User: The target is primosomal replication protein N from Pseudomonadota, with this sequence: MNCITLSGKLVERKALRYTPAGVAVSEGWLQHSSSQIESGVERLVEVEIAVVALGENARWLQAAPLGGAVKLTGFLAAKSRNSKAPVLHVNTLEFLEGNENGSILQEEG

The starting minibinder is: SGITVEMDRESMREQLGRWSEALAESPGFQADVRFFRRLMQQPGMTQEALNREFAILLLDFLAHLPEEARRRAAEQQ

Backbone model:
Amino acid sequence: MNCITLSGKLVERKALRYTPAGVAVSEGWLQHSSSQIESGVERLVEVEIAVVALGENARWLQAAPLGGAVKLTGFLAAKSRNSKAPVLHVNTLEFLEGNENGSILQEEG
Amino acid sequence: SGITVEMDRESMREQLGRWSEALAESPGFQADVRFFRRLMQQPGMTQEALNREFAILLLDFLAHLPEEARRRAAEQQ
Repeated sequence: MNCITLSGKLVERKALRYTPAGVAVSEGWLQHSSSQIESGVERLVEVEIAVVALGENARWLQAAPLGGAVKLTGFLAAKSRNSKAPVLHVNTLEFLEGNENGSILQEEG
Repeated sequence: SGITVEMDRESMREQLGRWSEALAESPGFQADVRFFRRLMQQPGMTQEALNREFAILLLDFLAHLPEEARRRAAEQQ
């Protein structure tokens, strides 16, 4: 089992590309912000993680407004055998209401 | 809040190995990895509790990565 759910803002996105087999690929960066308790003191944490989505999820990631809030689930993997930087491979993407760019997706249908 | 981990111990060990290599020159992060490995061996430690602690460690890892290296990693995929 290798599943991470992470919410944040989509702060950067590369142009949509396709594999030789015709599978859509979208790459971007998710900025996660949260409050953590450290030695009894609340501290704001801001971090960024690379994300990659294929197929239908790639099209959804391309449709998400930059700066818009999203909730992703996926698995964590290394970028390549020569790079240990993490990438979140998106399995599901949900647009979150609560900011200007996300409010239009409040309906399920 | 905003982060949830559901990961088995084998997958956690794989990630810890990668993160330790990526930040091999960060003694503070190395100590965090050693502490988490010890936590995995505590009697009575539940997978649910490990998942919560692993989420914190992941955030710590991401906070240690330089922005340039993070960007280069994304461009290599």

Model: All structures and effects described here come from computation, and none from experiment.

User: The first candidate is M7Q+A22V. What happens?

Model: In the binder, M7 on the strand rests against the target's N2 and I4, while A22 in the first helix touches the target's K84. The pair brings a large predicted loss, with no reliable model of the complex. A polar amide may suit I4 poorly, or branched valine may disturb the helix.

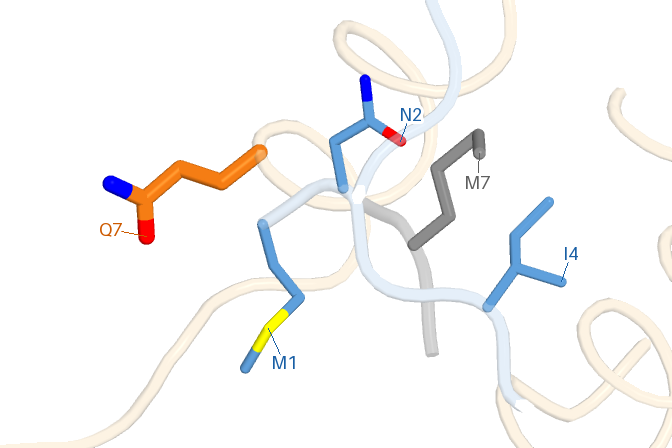
M7Q is overlaid on the earlier pose near target M1, N2 and I4, with the old side chain gray, the new one orange and target residues blue. Here and below, any dashes link polar atoms that lie close in one sampled model; the text goes by what most predictions agree on, which may be fewer bonds.

User: What about T4E+E6Q, both on the binder's strand?

Model: T4 and E6 form backbone hydrogen bonds with the target's T5 and C3, respectively. This candidate is predicted to bind more weakly. Those bonds survive, but the binder's G2 loses a hydrogen bond to the target's S7. The edge of the strand pairing may loosen, though the link to either replacement is unclear.

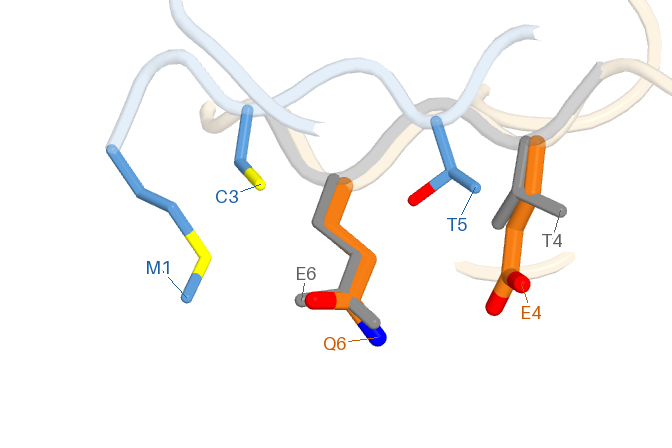
T4E and E6Q appear with target M1, C3 and T5.

User: And M7D+L58P?

Model: M7 lies against the target's N2 and I4, and L58, in the third helix, only grazes the target's I4 and L76. Predicted affinity is far lower, and the binder's placement is uncertain. Aspartate puts a charge beside a nonpolar residue and proline interrupts helical hydrogen bonding, so either could be responsible.

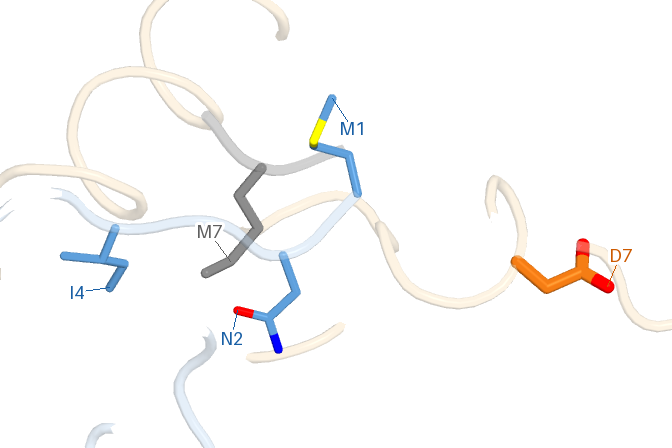
M7D is overlaid on the earlier pose beside target M1, N2 and I4.

User: How does E6R+W19F fare?

Model: E6 pairs with the backbone of the target's C3, and W19 leans on the target's L76. The calculation strongly disfavors the candidate and settles on no dependable arrangement. A charge reversal comes together with a smaller aromatic ring, and their effects cannot be separated.

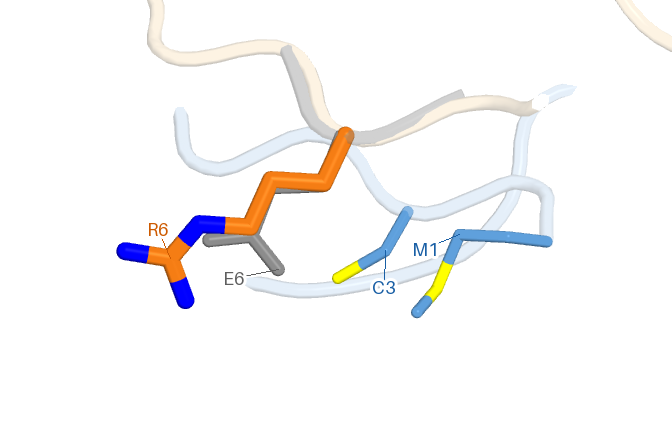
E6R is set on the earlier pose near target M1 and C3.

User: Next is E6I+A74V.

Model: E6 bonds to the target's C3, whereas A74 makes no lasting contact with the target. The result is a large predicted loss, without a trustworthy complex. Isoleucine normally suits a strand and could make the same backbone bond, so the contacts offer no explanation.

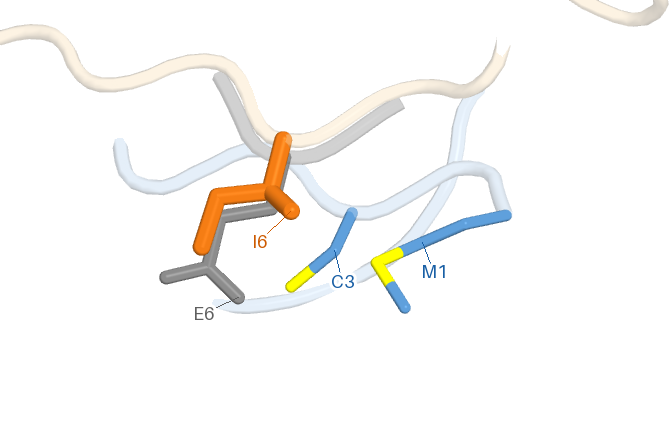
E6I is shown near target M1 and C3.

User: What does R18L+P66Q do?

Model: R18 lies along the target's A78 and K84, and P66 has no consistent partner on the target. The candidate is predicted to bind more tightly and becomes the best design so far. L18 keeps arginine's contacts, Q66 hydrogen-bonds to the backbone of the target's E48, and the binder's L59 now reaches the target's H32. Removing a positive charge beside K84 may help, as may replacing a helical proline with a hydrogen-bonding residue. Neither change appears alone.

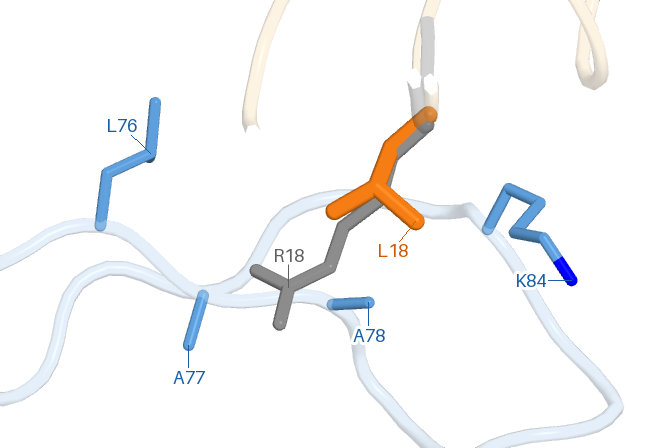
R18L appears with target L76, A77, A78 and K84.

User: Building on that, what about E6A+L58V?

Model: E6 pairs with the target's C3, and L58 now sits against the target's I4 and L76. Predicted affinity drops sharply, and no credible bound structure emerges. Valine may be too short for that nonpolar patch, while alanine is a weak strand former.

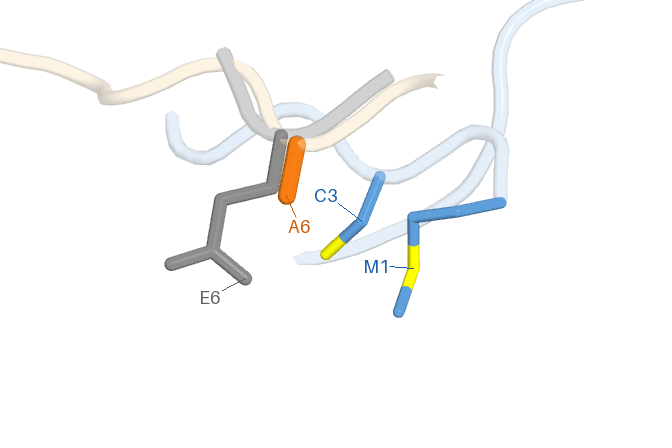
E6A is overlaid on the earlier pose by target M1 and C3.

User: And I3T+L65M?

Model: The binder's I3 touches the target's L6, and its L65 touches the target's P86. This pair is predicted to bind much worse, with the docking left unresolved. Threonine keeps the branching of isoleucine but offers L6 less nonpolar surface, a plausible cost. Methionine's share is unknown.

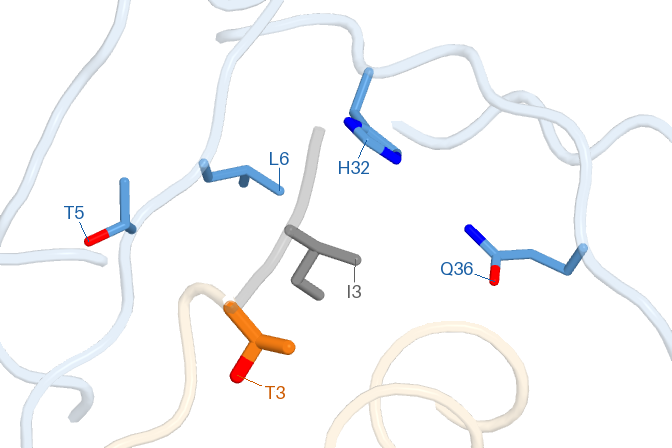
I3T is placed on the earlier pose among target T5, L6, H32 and Q36.

User: What happens with I3V+L62M?

Model: I3 meets the target's L6, and L62 covers the target's V47 and I49. The predicted loss is large. Both new side chains keep those partners, but the binder's V5 slips off the target's I4, and its L18 leaves the target's K84. Even conservative replacements may therefore shift the fit elsewhere.

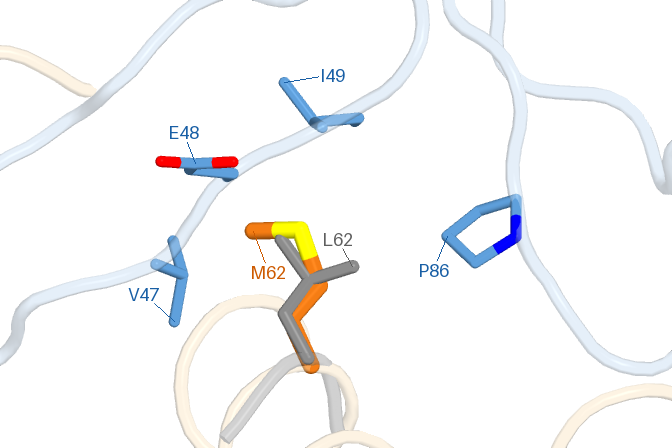
L62M is shown with target V47, E48, I49 and P86.

User: How about T4S+L18I?

Model: T4 pairs with the backbone of the target's T5, and L18 touches the target's A78 and K84. Predicted affinity is about the same, so the candidate is not carried forward. S4 keeps the backbone bond. I18 retains K84 but not A78, and the binder's E21 no longer lies against K84. Those lost contacts seem to matter little.

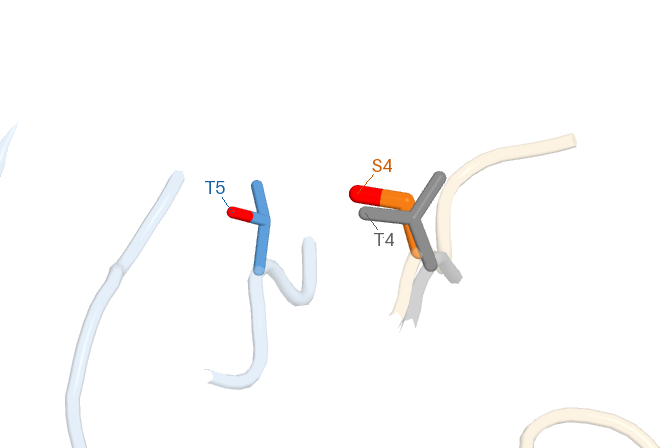
T4S appears beside target T5.

User: What is the prediction for G2E+L62R?

Model: G2 hydrogen-bonds through its backbone to the target's S7, and L62 rests on the target's V47 and I49. The calculation heavily disfavors this pair and cannot place the binder with confidence. Arginine would probably bury a charge against nonpolar side chains, and losing glycine's flexibility could add strain.

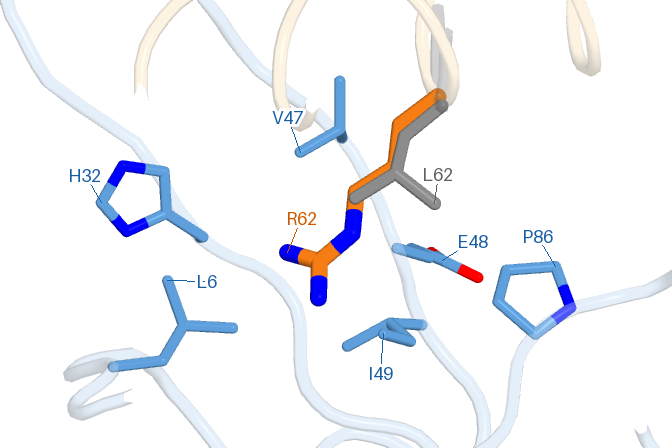
L62R is overlaid on the earlier pose among target L6, H32, V47, E48, I49 and P86.

User: And F61M+L62F?

Model: F61 touches the target's P86, while L62 touches the target's V47 and I49. Predicted binding is essentially unchanged, and the best design so far stays. M61 holds P86. F62 keeps I49 and trades V47 for L76 and P86, and the binder's I3 gains the target's H32. This nonpolar surface apparently accepts another arrangement of bulky side chains.

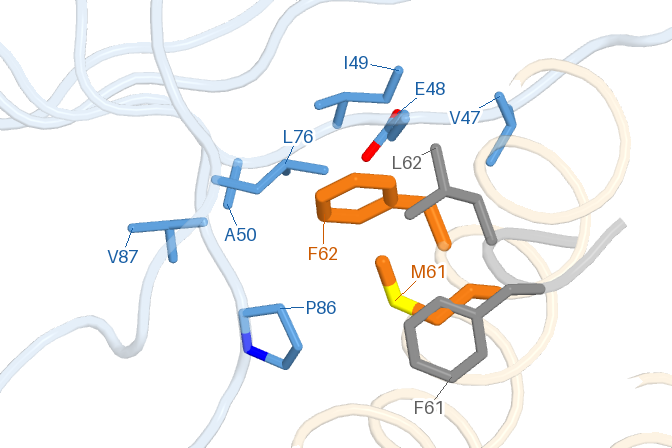
F61M and L62F are shown with target residues including V47, I49, L76 and P86.

User: Next comes M7Q+S11P.

Model: M7 contacts the target's N2 and I4, and S11 hydrogen-bonds to the backbone of the target's M1. The candidate is predicted to bind far more weakly, with no convincing complex. Proline removes the hydroxyl and may distort the first helix. Still, every polar replacement of M7 has accompanied a large predicted loss, which suggests a need for nonpolar character there.

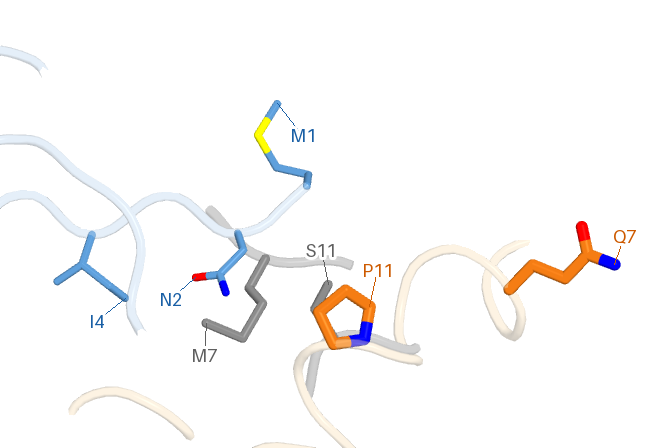
M7Q and S11P are laid onto the earlier pose near target M1, N2 and I4.

User: What about E6A+L59M?

Model: E6 bonds to the target's C3, and L59 nestles among the target's H32, Q36 and V45. Predicted affinity is much lower, and the bound geometry is uncertain. E6A also appeared in an earlier large predicted loss, so methionine cannot take the blame on this evidence.

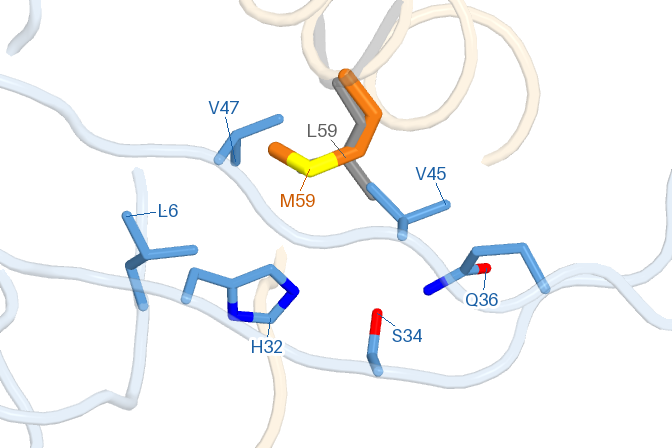
L59M is overlaid on the earlier pose among target L6, H32, S34, Q36, V45 and V47.

User: How does T4E+Q15F come out?

Model: T4 pairs with the target's T5. Q15 lies against the target's L76 and hydrogen-bonds to its backbone. This is a predicted gain, and it becomes the best design so far. E4 keeps the backbone bond, while F15 gives up glutamine's bond and covers L76 and A77. The binder's M7 also reaches L76, and its L65 moves from the target's P86 to A85. The binder's S11 loses its bond to the target's M1, and its E21 lies less closely against the target's K84. A larger nonpolar cluster around L76 is a likely reason, although a contribution from E4 cannot be excluded.

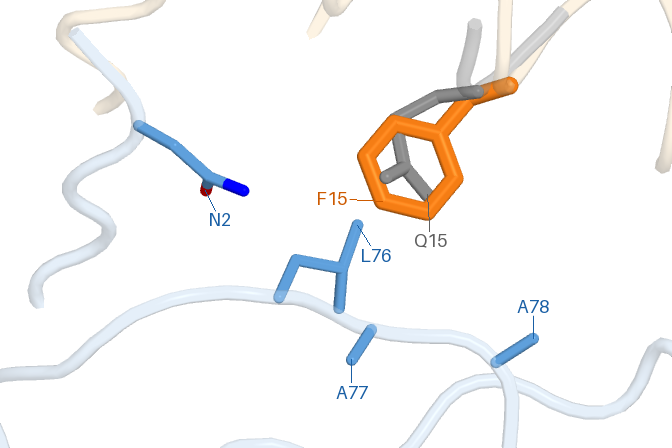
Q15F appears with target N2, L76, A77 and A78.

User: From there, what does A22S+L59N do?

Model: A22 touches the target's K84, and L59 fits against the target's H32, Q36 and V45. The pair is predicted to bind much worse. S22 stays on K84, but N59 exchanges leucine's contacts for a hydrogen bond to the target's S34. That bond probably fails to repay the lost packing.

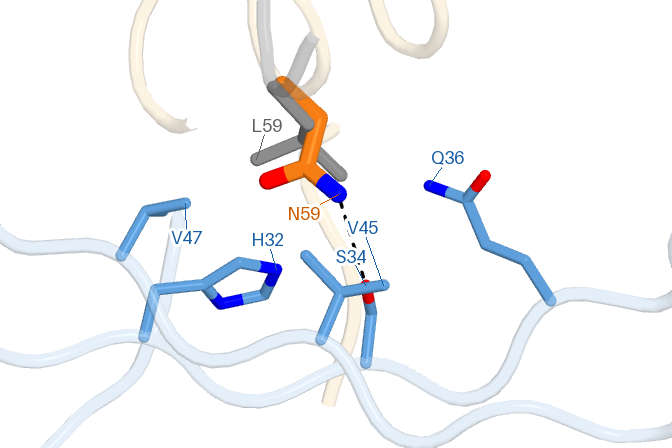
L59N is shown among target H32, S34, Q36, V45 and V47.

User: And E6N+L59F?

Model: E6 pairs with the target's C3, and L59 contacts the target's H32, Q36 and V45. The calculation finds little difference, so neither replacement is kept. N6 preserves the backbone bond and touches the target's M1, while F59 keeps leucine's partners and adds V47. The binder's S1 bonds to the target's S34 and its I3 meets the target's I4, but its L58 leaves the target's L76. There seems to be room for a ring at position 59, with gains and losses offsetting each other.

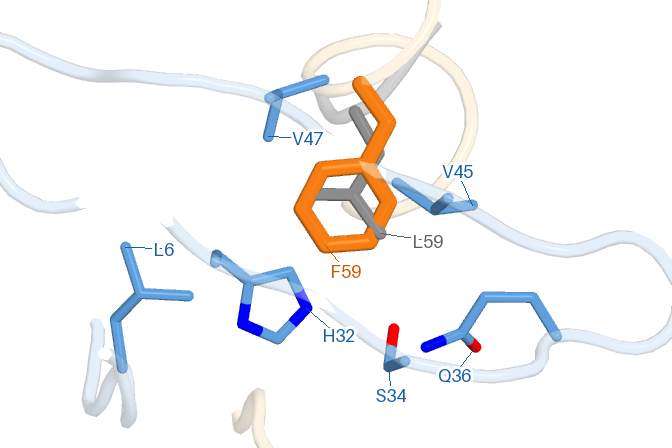
L59F is shown among target L6, H32, S34, Q36, V45 and V47.

User: What about I3Q+A22L?

Model: I3 rests on the target's L6, and A22 on the target's K84. A large predicted loss follows, with no well-defined binding position. Like threonine and valine, glutamine may cover L6 less well than isoleucine. Leucine could also crowd K84.

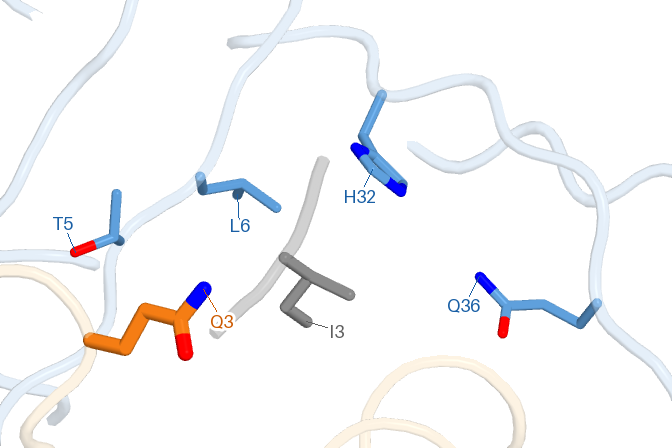
I3Q is set on the earlier pose near target T5, L6, H32 and Q36.

User: How does E6L+F15I fare?

Model: E6 bonds to the target's C3, and F15 spreads over the target's L76 and A77. Predicted affinity is lower, so the best design so far stands. The binder's new L6 keeps the bond and touches the target's M1, but I15 merely brushes the target's N2 and L76. The binder's M7 shifts from L76 to the target's I4, and its L59 and L62 lose the target's H32 and P86, respectively. Contacts return between binder S11 and target M1, and between binder L65 and target P86. Isoleucine probably lacks the ring's reach, though E6L may contribute.

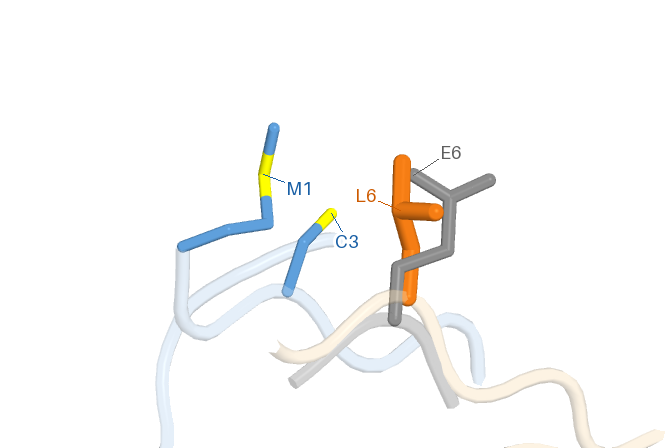
E6L appears beside target M1 and C3.

User: Which design is best overall?

Model: It carries T4E+Q15F+R18L+P66Q, has a confidently modelled interface and is predicted to bind better than the start. Its sequence is: SGIEVEMDRESMREFLGLWSEALAESPGFQADVRFFRRLMQQPGMTQEALNREFAILLLDFLAHLQEEARRRAAEQQ

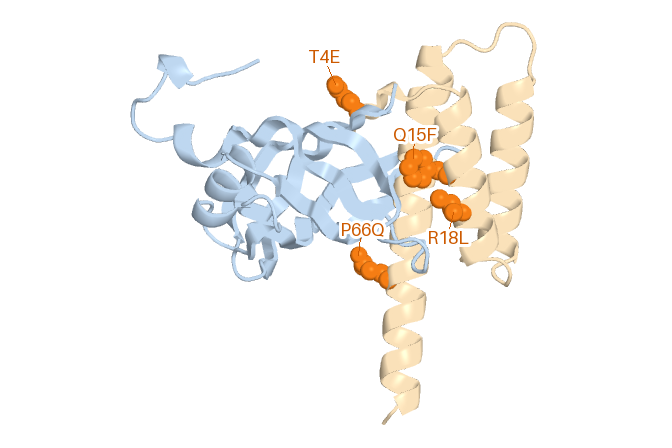
The final complex shows the target in pale blue, the binder in pale orange and the side chains that differ from the start as orange spheres.

User: So what does this target want from a binder?

Model: The predictions favor a strand paired with the target's M1 to S7, through the backbones of binder G2, E4, E6 and D8. Between them, nonpolar I3, V5 and M7 meet the target's L6, I4 and L76. Position 4 tolerates several polar side chains. Position 6 is safest as glutamate, with asparagine apparently tolerated, for reasons the contacts leave open.

On the helices, the predictions favor large nonpolar residues: F15, W19 and L58 around the target's L76, leucine or phenylalanine at 59 by its H32 and V45, and F61 and L62 over its V47, I49 and P86. Near the target's K84, they favor uncharged L18, small A22 and acidic E21. Binder D60 forms a salt bridge with the target's R43, and Q66 bonds to the backbone of the target's E48.

The calculation disfavors candidates with polar or charged replacements at 3, 7, 59 or 62, shorter side chains at 3, 15 or 58, or new prolines in the helices. Because replacements came in pairs, each single-position preference remains an inference.